# Fitting a minibinder to a DUF4279 protein

The target was a DUF4279 domain-containing protein from Flavobacteriaceae: MKYQPTTIRLSFCIYGDYFDVDKVTDIIGLSPTETAYKGDQLKYRVSEETFWEYNFAPIETLLIEDNLQVFAAQIIPCLPALSSFIKGFALTSKLLVCVEMSPKESCPAIVFDNKILDILHRLNAWIDIDMYK

The starting design was a 67-residue minibinder: MIEIEKIYETDDEFKIIYSFENGSKVIVEKTKNGLYIFPDISDSEAKIEIEVVDKEGKFKIKVTLEN

Modelled complex:
Amino acid sequence: MKYQPTTIRLSFCIYGDYFDVDKVTDIIGLSPTETAYKGDQLKYRVSEETFWEYNFAPIETLLIEDNLQVFAAQIIPCLPALSSFIKGFALTSKLLVCVEMSPKESCPAIVFDNKILDILHRLNAWIDIDMYK
Amino acid sequence: MIEIEKIYETDDEFKIIYSFENGSKVIVEKTKNGLYIFPDISDSEAKIEIEVVDKEGKFKIKVTLEN
């Protein structure tokens, strides 16, 4: 039986009807992991929304704060411009938290402090948490 | 089967306990200091999905467990 340590990774996605995904890249300064325009043919489906997605590197940790510090450091410098873009095009965003739990460990608590909650609110964000073993 | 228990709810704060048939629980609590999600999963072979929407619409949370 193999033991794999618990890892946490974040994925950030902006989505909605039609918007310029290249403008999001310019605002954030990150090359996205994946983008699509509404109606684009994807490998297994037609995209129902335009989206811009970036997957952060996983971290071996039981403390989501390690991941959230990386996320905040990337987003805070562009937050005013990104917030304005999201509001101006009536977009939604999502922070996906993916926890791969070690079979021998208890599920970690997931904590968002007020600084992180303010960032997510300004991004009109959902918080999705997927936990699996 | 989900049993939902709202322990308290004010304008800014709340605590909800989601209890599942397999004995698992997820506690979601918003306080003045932040948002806290405490999963207590007794069996990782069950798929668990919950969705929490703040009554003011300020944030939305979906928690999914899969084995």

The site comprised two target strands, I110 to F112 and A125 to Y132, their adjoining loops, and a helix bearing N114, L117, L120 and H121. As we go, residues numbered above 100 are the target's, and the rest are the binder's. At the outset, binder strand 4 paired with the first target strand and strand 6 with the second.

Nobody measured binding here; every structure and outcome was a computed prediction. Each mutant was built on, and compared with, the best design so far, the incumbent.

## The helix and the neighbouring strands

We began with K55P, which was predicted to bind better and became the incumbent. The loop lysine had made no lasting contact, whereas proline rested against L117 and H121, plausibly giving the helix a compact nonpolar partner. In this model, binder strand 5 also took over from strand 6 alongside I127 and I129.

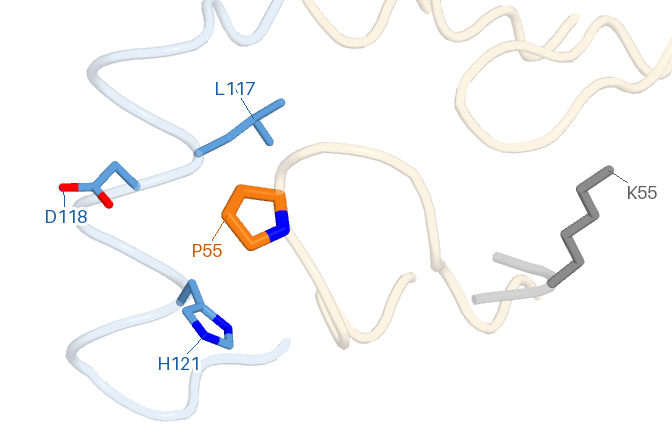
K55P near L117, D118 and H121, with the old binder laid onto the new pose, the old side chain gray, the new one orange and target residues blue. These views use one predicted model apiece and draw its polar contacts as dashes; some don't hold up in repeat predictions, and the text doesn't count them.

Y36F/I50F scored level with the incumbent and was set aside. Position 36, in strand 4, lay against V111 with or without its hydroxyl. In strand 5, F50 lost the backbone hydrogen bond to I127, perhaps offset by new contacts from I41 to M101 and K133.

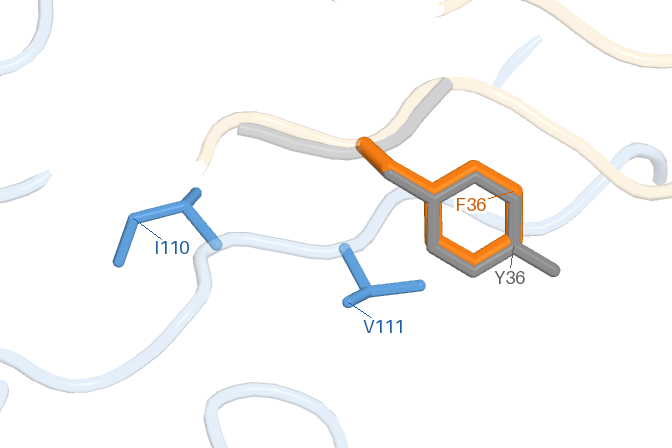
Y36F beside target I110 and V111.

I37A/E49A was a poorer predicted binder. Alanine kept strand 4's backbone bond to I110 but gave up isoleucine's packing against I110, F112 and I129. That loss probably outweighed any relief from removing E49's negative charge near D128.

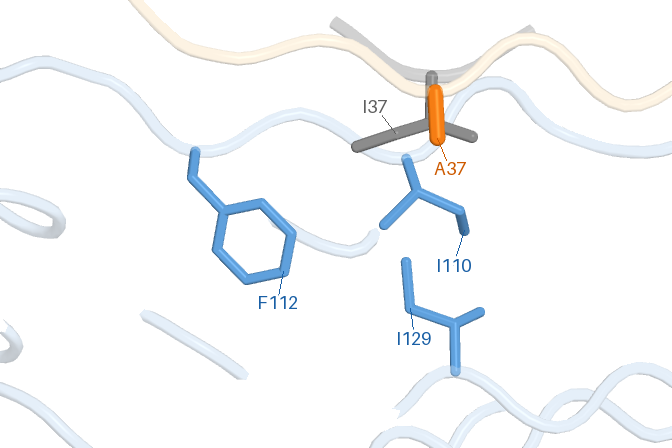
I37A with target I110, F112 and I129.

G34A/K47Q/F59E scored below the incumbent. A34, like glycine, only grazed the target. Q47 traded a salt bridge with D130 for a hydrogen bond and packing, while E59 lost the loop's hydrophobic contact with L117. Either change could have contributed.

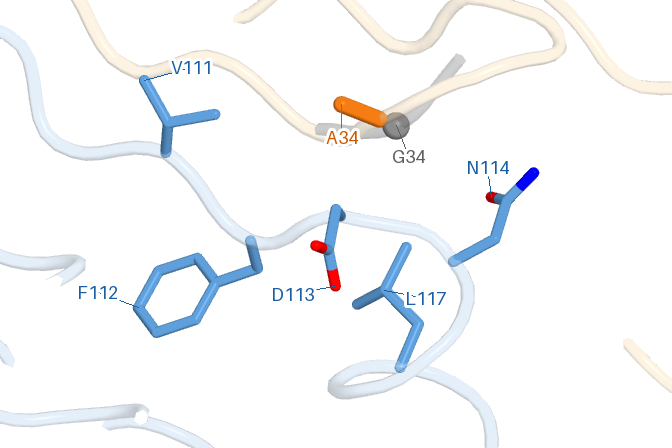
G34A beside target V111 to N114 and L117.

Next came I41F/I48R/I50Y, predicted to bind worse. The loop's new phenylalanine reached M101, C107, M131 and K133, but positions 48 and 50 lost their backbone bonds to I129 and I127. The extra loop packing apparently could not make up for unpairing strand 5.

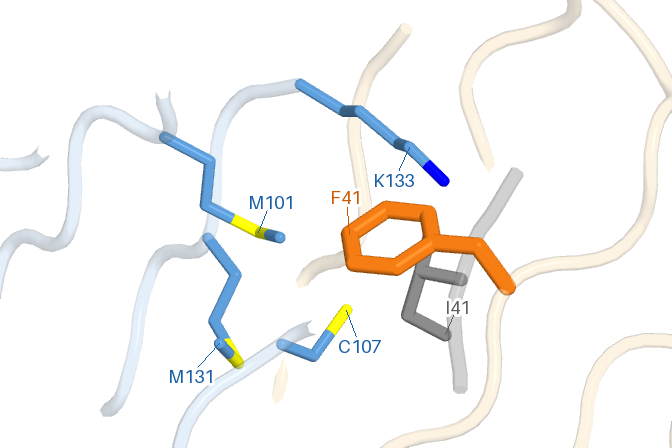
I41F among target M101, C107, M131 and K133.

I37W/S44Q/I50M scored far below the incumbent. W37 still touched I110 and I129 but no longer F112, and Q44 lost a faint contact with M131. M50 bonded to the backbone of I129 instead of I127, suggesting that strand 5 had slipped along its partner.

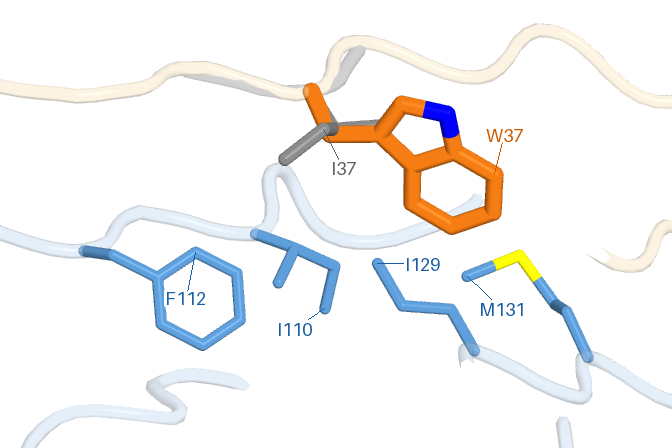
I37W with target I110, F112, I129 and M131.

## Around target V111 and F112

G34Q/Y36I/I50W was predicted to bind about as well as the incumbent, which stayed. Q34 and I36 both leaned on V111, so that contact did not require an aromatic ring. W50 let go of I127, while N33 and I41 gained backbone hydrogen bonds to N114 and K133, possibly compensating.

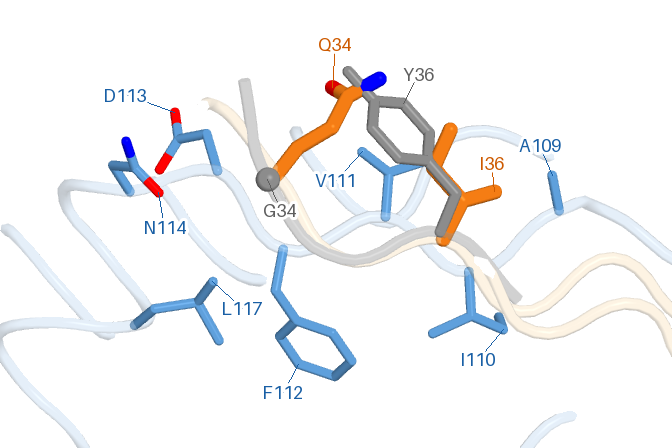
G34Q and Y36I along target A109 to N114 and L117.

K32Y/I50W also scored about the same and was not kept. Loop position 32 bonded to N114 through its backbone, which tyrosine could do as readily as lysine. Again W50 lost I127 while I41 engaged K133.

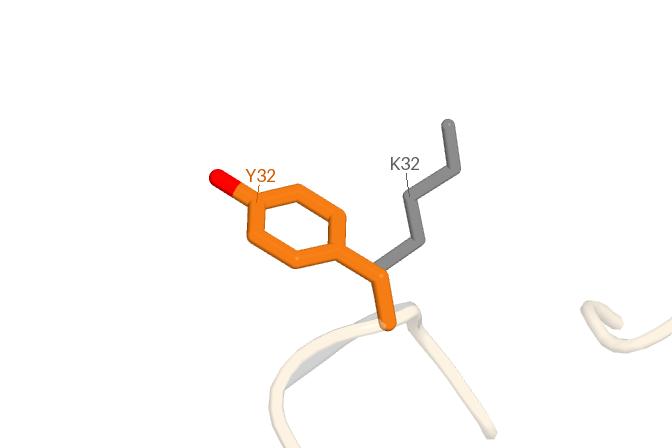
K32Y, with no target residue close enough to be drawn.

Y36F/K58L was a better predicted binder, and both mutations were carried forward. F36 covered V111 as tyrosine had, and loop position 58 had no stable target contact before or after. The contacts left this gain unexplained.

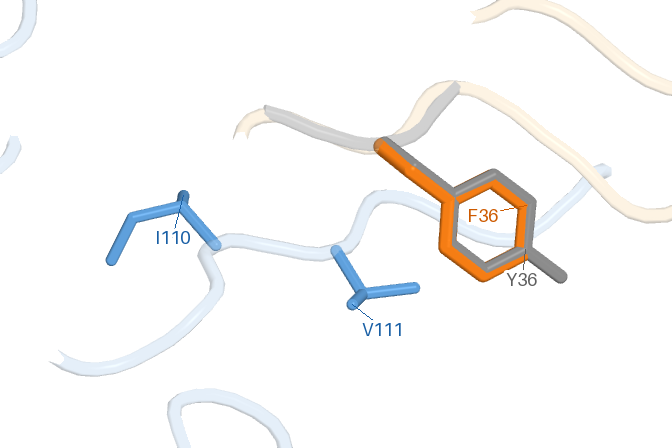
Y36F next to target I110 and V111.

With K30Y/L35Y, the design was predicted to bind far worse. Y30, in strand 3, merely brushed L117, and Y35 retained leucine's contacts with F112 and L117. But the binder shifted, and I37 lost its packing against I110, F112 and I129. The added aromatic bulk may have levered strand 4 out of position.

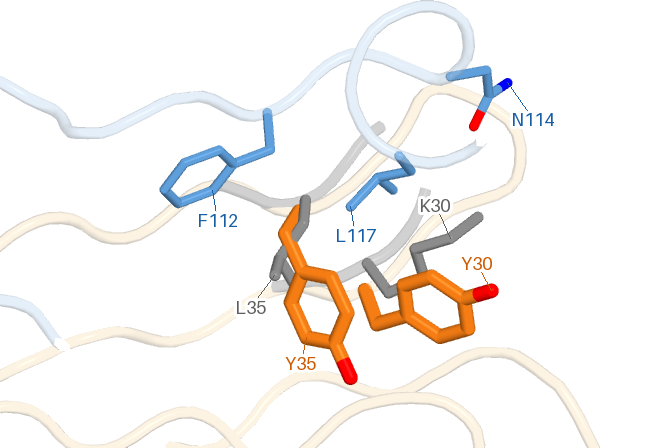
L35Y and K30Y near target F112, N114 and L117.

## The loops flanking binder strand 5

E45P/V52D/V53L scored above the incumbent and replaced it. P45 preserved packing against Y132 while removing a negative charge near D130. At the strand's other end, D52 left the interface, and L53 took over V52's contact with I127 and backbone bond to H121, also reaching L120. K47 gained a salt bridge with D128, although I37 and P55 lost some packing. Less repulsion and better coverage of L120 were both plausible reasons, but no mutation was tested alone.

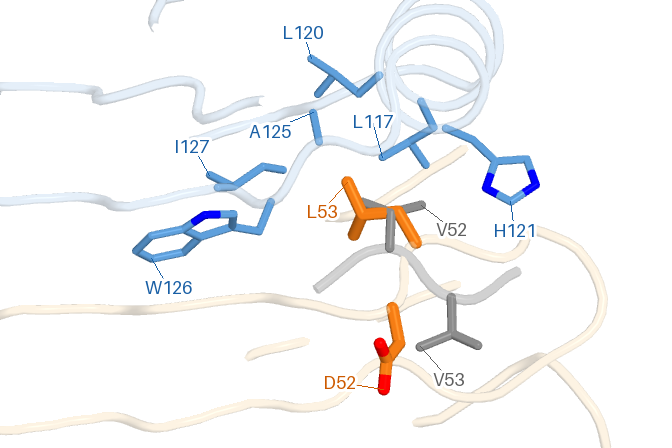
V53L and V52D near target L117, L120, H121 and A125 to I127.

G34W/S42Y/D54T made a poorer predicted binder. W34 added packing against V111 and D113, and T54 stayed at the fringe of H121. However, Y42 lost serine's backbone bond to K133, and K30 came away from L117. Those losses may have exceeded what tryptophan offered.

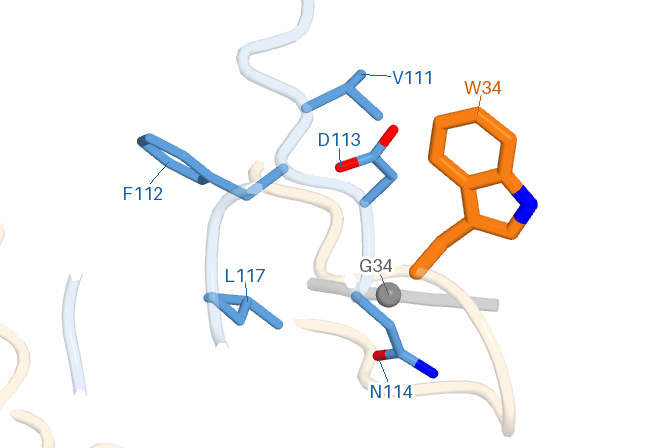
G34W beside target V111 to N114 and L117.

## The paired strands and target M131

A46S/I48L was predicted to bind far worse. These were chemically modest mutations, yet the backbone bonds from position 46 to M131 and from 48 to I129 both vanished. The binder moved, separating P45 from Y132 and K47 from D128. Leucine favors strands less than isoleucine does, and serine is more polar than alanine, so either might have unsettled the pairing.

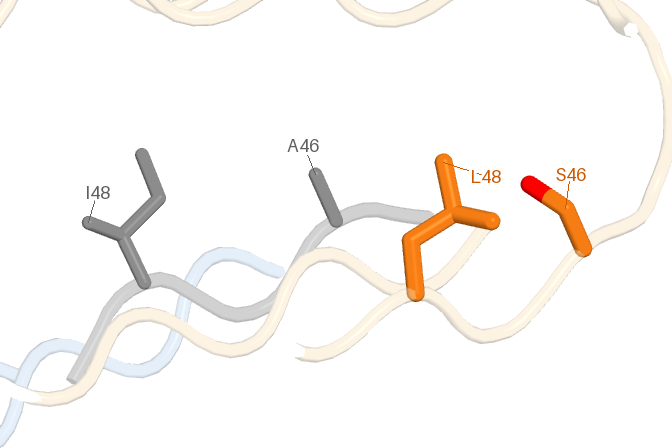
I48L and A46S, with the old binder laid onto the new pose and no target residue close enough to be drawn.

K30G/E49D/E51M scored far below the incumbent. D49 and M51 still lay against W126, and the negative charge near D128 remained. G30 lost the contact with L117, and glycine may also have destabilized strand 3, though its share of the drop was not isolated.

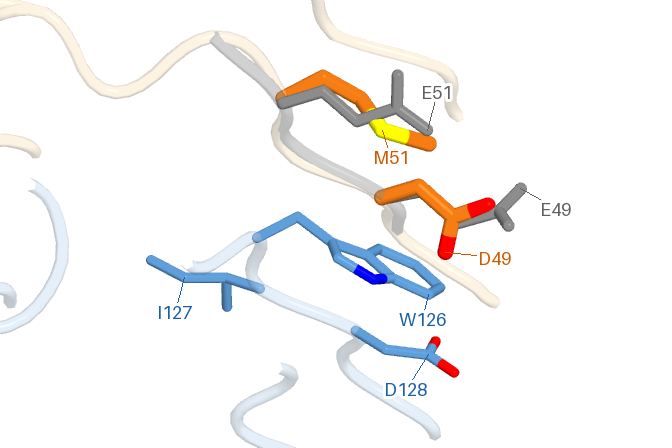
E49D and E51M opposite target W126, I127 and D128.

D40S/I50M was a poorer predicted binder. Position 40 only skimmed C107 in either form, and M50 kept the backbone bond to I127 while adding packing there. Nothing in these contacts accounted for the decline.

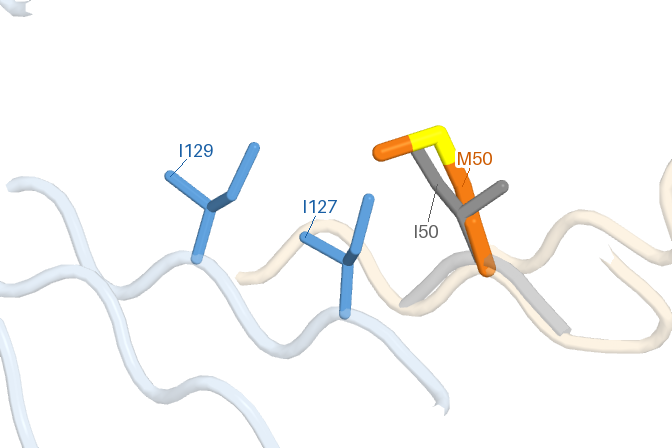
I50M with target I127 and I129.

P39W, on its own, was predicted to bind far worse. The strand 4 proline had nestled against C107 and M131. Tryptophan additionally reached I110 and I129 and hydrogen-bonded to the P108 backbone, but the binder was displaced. I37 lost its packing against I110, I41 its bond to K133 and P45 its contact with Y132, while K60 paired with I127. The large ring apparently fitted only at its neighbours' expense.

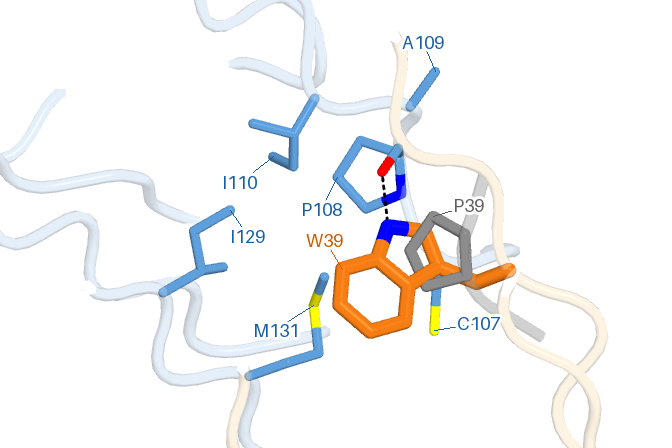
P39W among target C107 to I110, I129 and M131.

## The interface as a whole

The best design carried Y36F/E45P/V52D/V53L/K55P/K58L. It was a far better predicted binder than the start, with a confidently modelled interface.

Its sequence was: MIEIEKIYETDDEFKIIYSFENGSKVIVEKTKNGLFIFPDISDSPAKIEIEDLDPEGLFKIKVTLEN

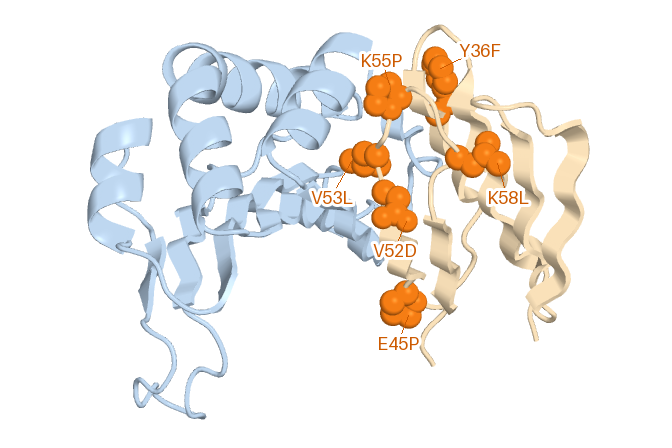
The final complex, with the target pale blue, the binder pale orange and side chains that differ from the start as orange spheres.

So what did this target want? The predictions favored backbone pairing along both target strands: L35 and I37 with F112 and I110, and A46, I48 and I50 with M131, I129 and I127. The preferred side chains were medium-sized aliphatics at 35 and 37, alanine at 46 and isoleucine at 48, with compact proline at 39. Position 36 accepted several hydrophobic partners for V111, and some mutants tolerated aromatics at 50.

Around that core, the predictions favored nonpolar L53, P55 and F59 against the helix, with K30's long side chain on L117. Near acidic D128 and D130, they favored positive K47 and uncharged P45.

The clearest thing to avoid was tryptophan at 39. Combined mutations also cautioned against tyrosines at 30 and 35, glycine at 30, much smaller or larger residues at 37, and even mild changes at 46 and 48. Extra contacts from one large side chain were a poor trade when they dislodged the rest of the interface.